# Designing a minibinder for glycine cleavage system H protein

The target is glycine cleavage system H protein from *Aeriscardovia aeriphila*.

Target sequence: MVNTPEHLHYTSAHAWLDRSTDPVVVGMTDYAQQQMGELVFIDLPSVGDEVVAGEQAAELESSKAVESFISPVSGTVAAVNSKLENQPELANRDPYGEGWLFKVNSTDADNPEPGLLDAQAYSELEQ

Starting binder: SLEARIRAHYARYLSREQIEYLAESYAELIDELENGPAADPEANRAKIGAVKIRLAILRDLLQ

The predicted pose of the binder on its target:
Amino acid sequence: MVNTPEHLHYTSAHAWLDRSTDPVVVGMTDYAQQQMGELVFIDLPSVGDEVVAGEQAAELESSKAVESFISPVSGTVAAVNSKLENQPELANRDPYGEGWLFKVNSTDADNPEPGLLDAQAYSELEQ
Amino acid sequence: SLEARIRAHYARYLSREQIEYLAESYAELIDELENGPAADPEANRAKIGAVKIRLAILRDLLQ
Repeated sequence: MVNTPEHLHYTSAHAWLDRSTDPVVVGMTDYAQQQMGELVFIDLPSVGDEVVAGEQAAELESSKAVESFISPVSGTVAAVNSKLENQPELANRDPYGEGWLFKVNSTDADNPEPGLLDAQAYSELEQ
Repeated sequence: SLEARIRAHYARYLSREQIEYLAESYAELIDELENGPAADPEANRAKIGAVKIRLAILRDLLQ
């Protein structure tokens, strides 16, 4: 069973974005963490780094895969989830809560990227 | 460097048993990526390189 919260936005690269907050919050979807398996290392950006929508902003490593995390938003990194340094499995256990990856002071907060999907559209992509 | 961060993480947070398991898993993953079909060959080569770097670090930690 895959959870896809209605209040978030999503990308085809399996990122979620909480646009209701300032700074906006970014993470990997429940579907993506299920496909990755148990995470062993997450290489997060640093506070102050610039991220670009559609480009790699982080790296995800499990026993089964090493994958790029593609940012759903452009802007400056405002915060990173430091708990993931020693507990990367939080992204598996609570991908939409404690497993958040980083927060962004978005340059496009009022003009969302054309490729953002609501929960319905993202759920259809997972099929 | 990325390699230094990866090595520090493995050394700090993984047991020897976990390092052995991960090294075996990554060796298998490299074989799968090298011998399987790739929709994007350039991206596939980059992924193989990334896994090889990690495997080398894991094997060094086991010595």

All structures and binding effects here come from computer prediction, not laboratory measurement.

## The Glu61 and Ser63 region

Q: What is the net effect of the binder mutation Leu22Phe?

A: A predicted loss in binding. Leu22, on helix 2, rests against the target's Ser63. The mutant has no reliable docked position, perhaps because a rigid ring crowds this loop.

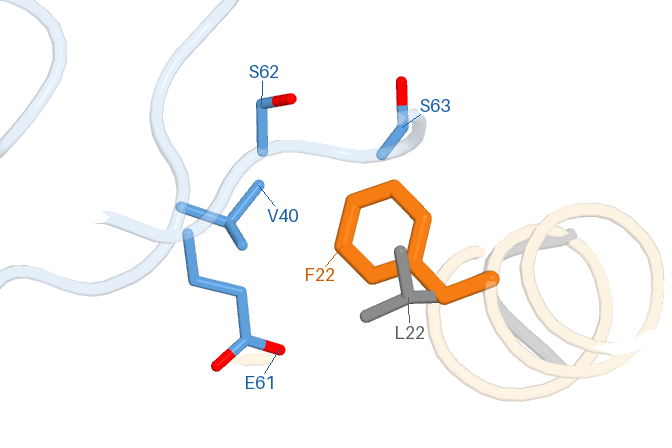
Leu22Phe near the target's Ser63, with the old side chain gray, the new one orange and target residues blue. In every panel, a dashed line is a polar contact in that particular model; some don't hold up in repeat predictions, and the text doesn't count them.

Q: Would Arg54Gln leave binding unaffected?

A: No, predicted binding drops sharply. Arg54, on helix 3, forms salt bridges with the target's Glu59 and Glu61 and lies against Val66. Shorter, neutral glutamine seems a poor partner for this acidic pair, and the docking becomes uncertain.

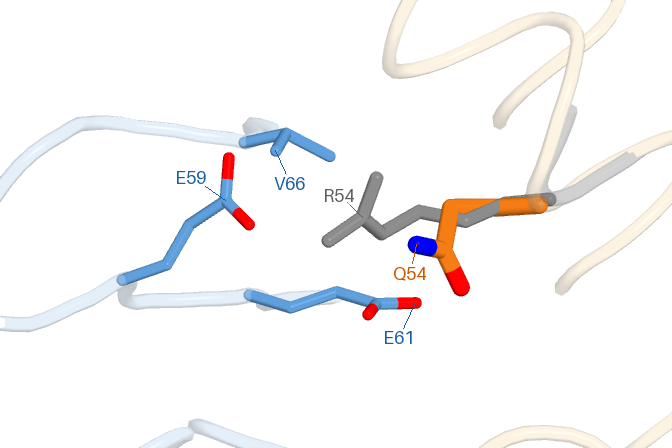
Arg54Gln overlaid on the parent's pose, by target Glu59, Glu61 and Val66.

Q: Does Tyr10Phe + Tyr13Gly + Ala50Arg affect binding?

A: It seems to: modelled binding weakens greatly. Phenylalanine lacks the hydroxyl that bonds Tyr10 to the target's Glu61, glycine removes a ring lying against target Glu85 and Asn86, and arginine adds bulk where Ala50 grazes target Val66. Any could explain the unreliable docking.

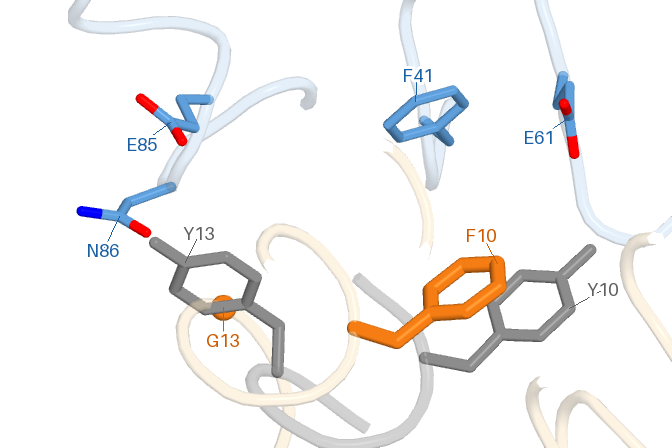
Tyr10Phe and Tyr13Gly with target Phe41, Glu61, Glu85 and Asn86.

Q: Would Tyr26Trp make the binder better?

A: Probably not; the prediction is worse. Tyr26, on helix 2, hydrogen-bonds to the target's Glu61 and Ser62 backbone and touches Ser63. Tryptophan may be too large here, and no convincing complex emerges.

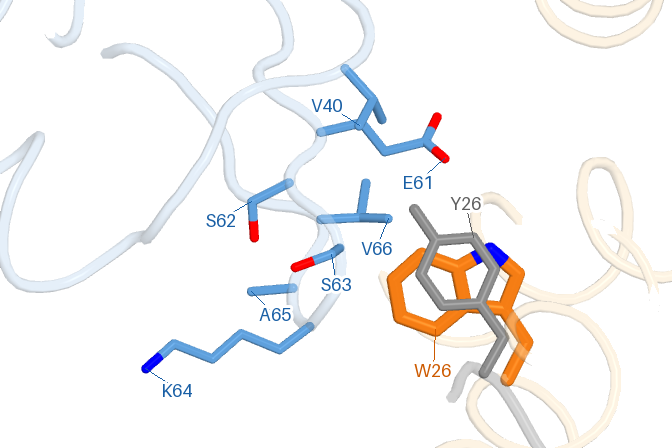
Tyr26Trp beside target Glu61, Ser62 and Ser63.

## Helix 1 and the acidic strands

Q: What is the net effect of Leu2Tyr + Tyr21Leu + Arg54Gln?

A: A large predicted loss, with uncertain docking. Leu2 touches the target's Asp43, while Tyr21 only brushes target Ser63. Arg54Gln is very costly alone, so little can be inferred about the other two.

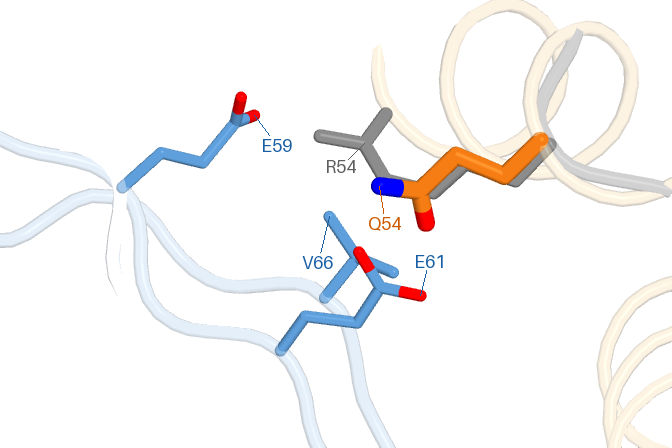
Arg54Gln laid onto the parent's pose, facing target Glu59, Glu61 and Val66.

Q: Is binding indifferent to Leu2Ser + Ile53Val?

A: No, computed binding rises, and this mutant becomes the parent sequence. Serine gives up Leu2's contact with the target's Asp43, and neither residue at position 53 consistently touches the target. The contacts don't explain the gain, and neither mutation can be credited alone.

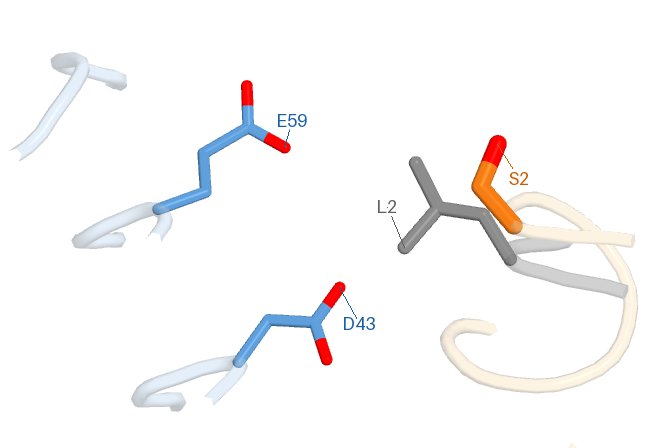
Leu2Ser near target Asp43 and Glu59.

Q: Does Tyr26His change how the binder binds?

A: It seems to: predicted binding improves greatly, making this the parent sequence. Histidine keeps the hydrogen bond to the target's Glu61 and the contact with Ser63, but lets go of Ser62 and Val66. The binder's Leu29 also meets target Lys64. A smaller polar ring may let helix 2 settle more comfortably.

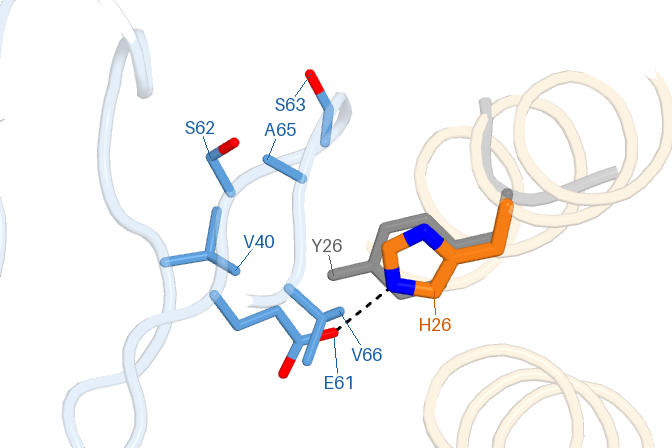
Tyr26His among target Glu61, Ser62, Ser63 and Val66.

Q: Would Ile6Val + Arg12Lys + Arg54His improve the binder?

A: Probably, yes: the prediction is better, and all three join the parent sequence. Val6 still touches the target's Phe41. Lys12 forms a salt bridge with target Glu85, which Arg12 hardly reached. His54 trades salt bridges for hydrogen bonds to target Glu59 and Glu61, still touching Val66. This mutant alone cannot apportion the credit.

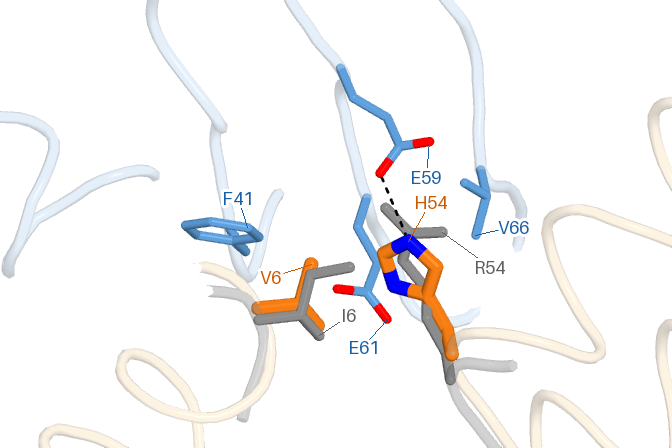
Arg54His and Ile6Val with target Phe41, Glu59, Glu61 and Val66.

## The hydrogen bonds around Glu61

Q: What does His26Met do to binding overall?

A: It brings a large predicted loss, and the binder no longer docks reliably. Methionine cannot replace histidine's hydrogen bond to the target's Glu61. Since tryptophan also fares poorly, the site seems to need both a donor and a modest size.

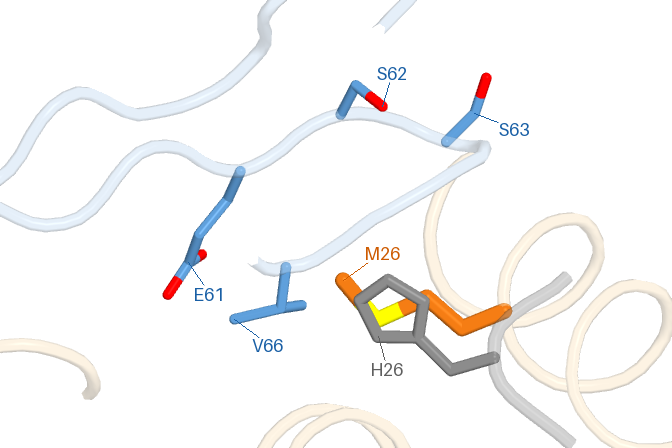
His26Met beside target Glu61, Ser62, Ser63 and Val66.

Q: Would His54Arg leave binding as it is?

A: No, modelled binding drops. Arginine restores the salt bridges to the target's Glu59 and Glu61 and keeps the Val66 contact, yet histidine does better in this background. Given glutamine's poor showing, a compact ring's fit may matter more than charge or polarity alone.

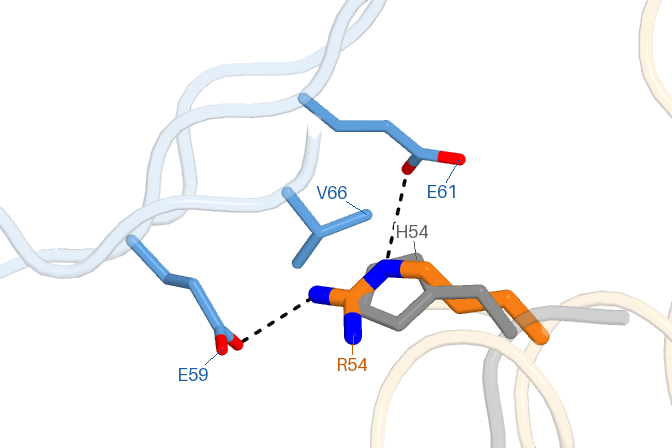
His54Arg facing target Glu59, Glu61 and Val66.

Q: Does Tyr10Glu + Lys12Tyr affect binding?

A: It seems to: predicted binding weakens sharply, leaving no trustworthy pose. Glu10 puts an acid where tyrosine bonded to the target's Glu61, and Tyr12 cannot form lysine's salt bridge with target Glu85. Repulsion, lost pairing or both may be responsible.

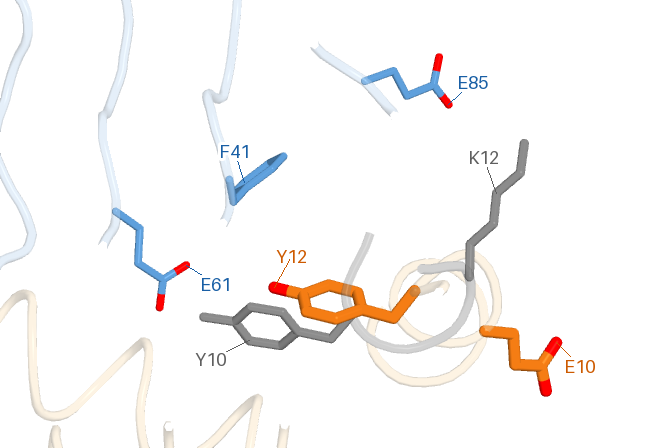
Tyr10Glu and Lys12Tyr overlaid on the parent's pose, with target Phe41, Glu61 and Glu85.

## The flanks, from Glu67 to Phe41

Q: Would Lys47Arg make the binder better?

A: Probably not; the prediction is about the same, so the parent sequence keeps lysine. Both residues form a salt bridge from helix 3 to the target's Glu67, and arginine's extra packing there brings no evident benefit.

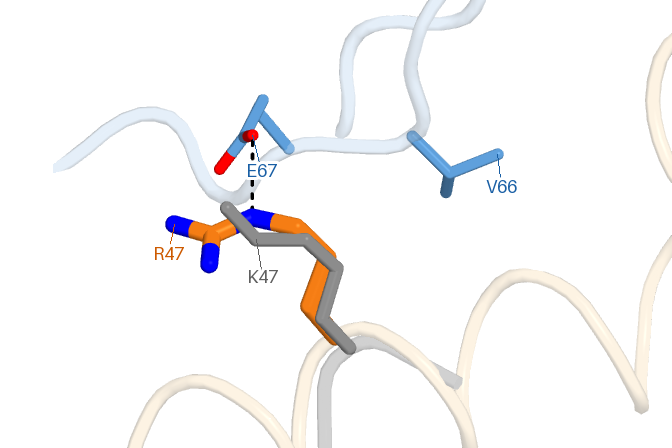
Lys47Arg near target Val66 and Glu67.

Q: What is the net effect of His9Glu + Tyr13Glu?

A: A large computed loss, with doubtful docking. His9 hydrogen-bonds to the target's Val40 backbone and rests on Phe41, while Tyr13 bonds to target Glu85 and touches Asn86. Two rings become negative charges, which this acidic surface probably repels.

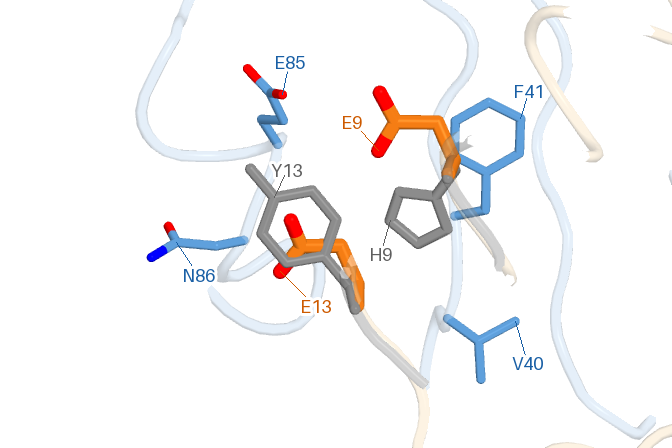
Tyr13Glu and His9Glu laid onto the parent's pose, by target Val40, Phe41, Glu85 and Asn86.

Q: Would His9Glu + Tyr13Gly + His54Arg leave binding untouched?

A: No, predicted binding falls steeply. His54Arg alone costs less and still docks, whereas this mutant has no dependable pose. The extra damage probably comes from helix 1 losing its rings against the target's Phe41 and Glu85, and glycine may also loosen the helix.

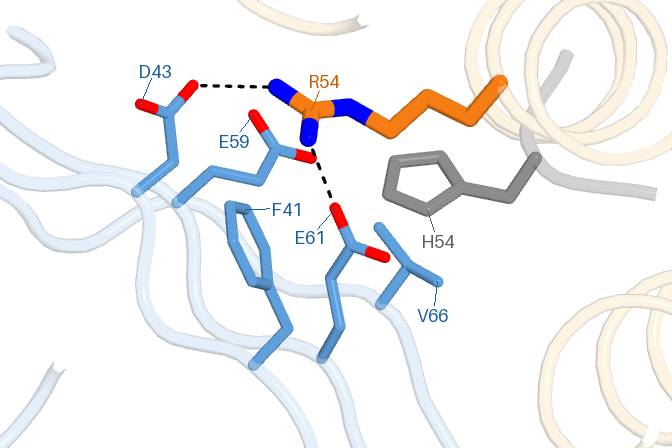
His54Arg with target Glu59, Glu61 and Val66.

Q: Does Arg5Asn + His9Asp influence binding?

A: It seems to: modelled binding is far weaker and the docking unclear. Asparagine cannot keep Arg5's salt bridge to the target's Asp43, and aspartate removes the ring resting on target Phe41. Both make helix 1 more negative, which likely suits this surface poorly.

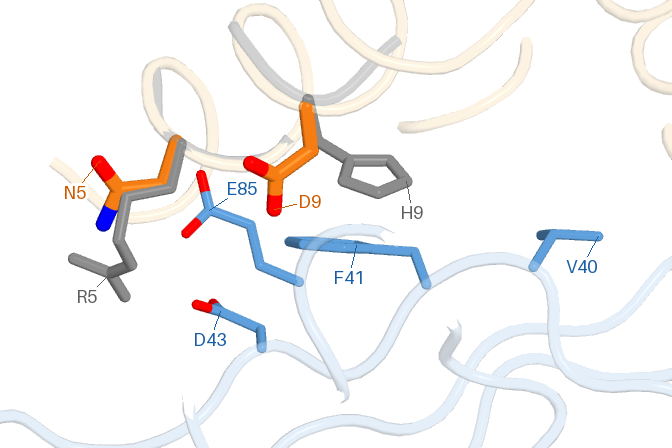
His9Asp and Arg5Asn overlaid on the parent's pose, near target Val40, Phe41 and Asp43.

## The Val66 patch

Q: Would Ala50Tyr improve the binder?

A: Probably not; the prediction is far worse. Tyrosine keeps alanine's contact with the target's Val66 and adds a hydrogen bond to Glu59, but the binder's His26 loses touch with target Ser63. The bulky ring may nudge the binder out of position.

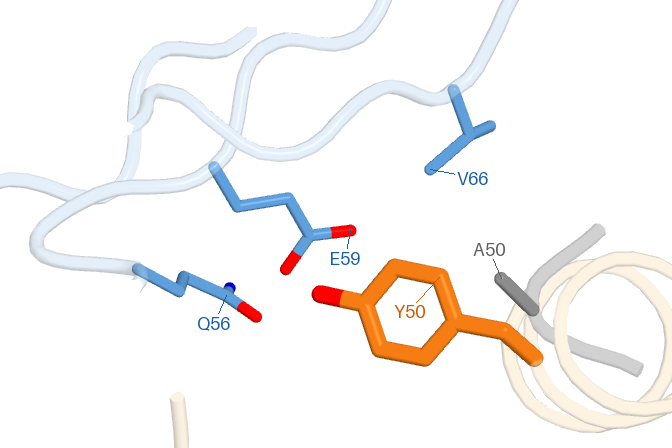
Ala50Tyr among target Gln56, Glu59 and Val66.

## What this target wants

The best design carries Leu2Ser + Ile6Val + Arg12Lys + Tyr26His + Ile53Val + Arg54His. Its predicted binding is far better than the starting binder's, and its interface is modelled with confidence.

Final sequence: SSEARVRAHYAKYLSREQIEYLAESHAELIDELENGPAADPEANRAKIGAVKVHLAILRDLLQ

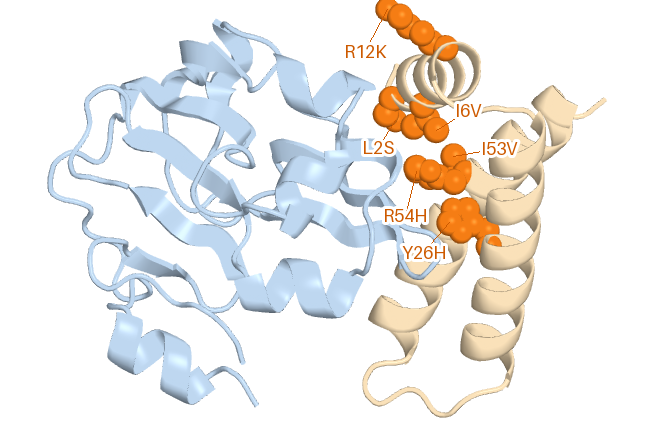
The final complex, with the target pale blue, the binder pale orange and side chains that differ from the start as orange spheres.

The predictions favor hydrogen-bonding rings around the target's Glu61, supplied by the binder's Tyr10, His26 and His54, with His54 also reaching Glu59. Histidine is the best residue tried at both 26 and 54.

On the flanks, they favor positive binder residues facing target acids: Arg5 at Asp43, Lys12 at Glu85, and lysine or arginine at position 47 opposite Glu67. The binder's Val6 and His9 cover target Phe41, and its Tyr13 lies against Glu85 and Asn86. Support for these helix 1 choices comes only from combined mutations.

Modest nonpolar side chains appear to suit the remaining contacts: the binder's Leu22 by target Val40 and Ser63, and its Ala50 and Val51 on Val66. The predictions argue against bulky rings at binder positions 22 and 50, tryptophan or methionine at 26, glutamine at 54, and new acids on the binding face of helix 1.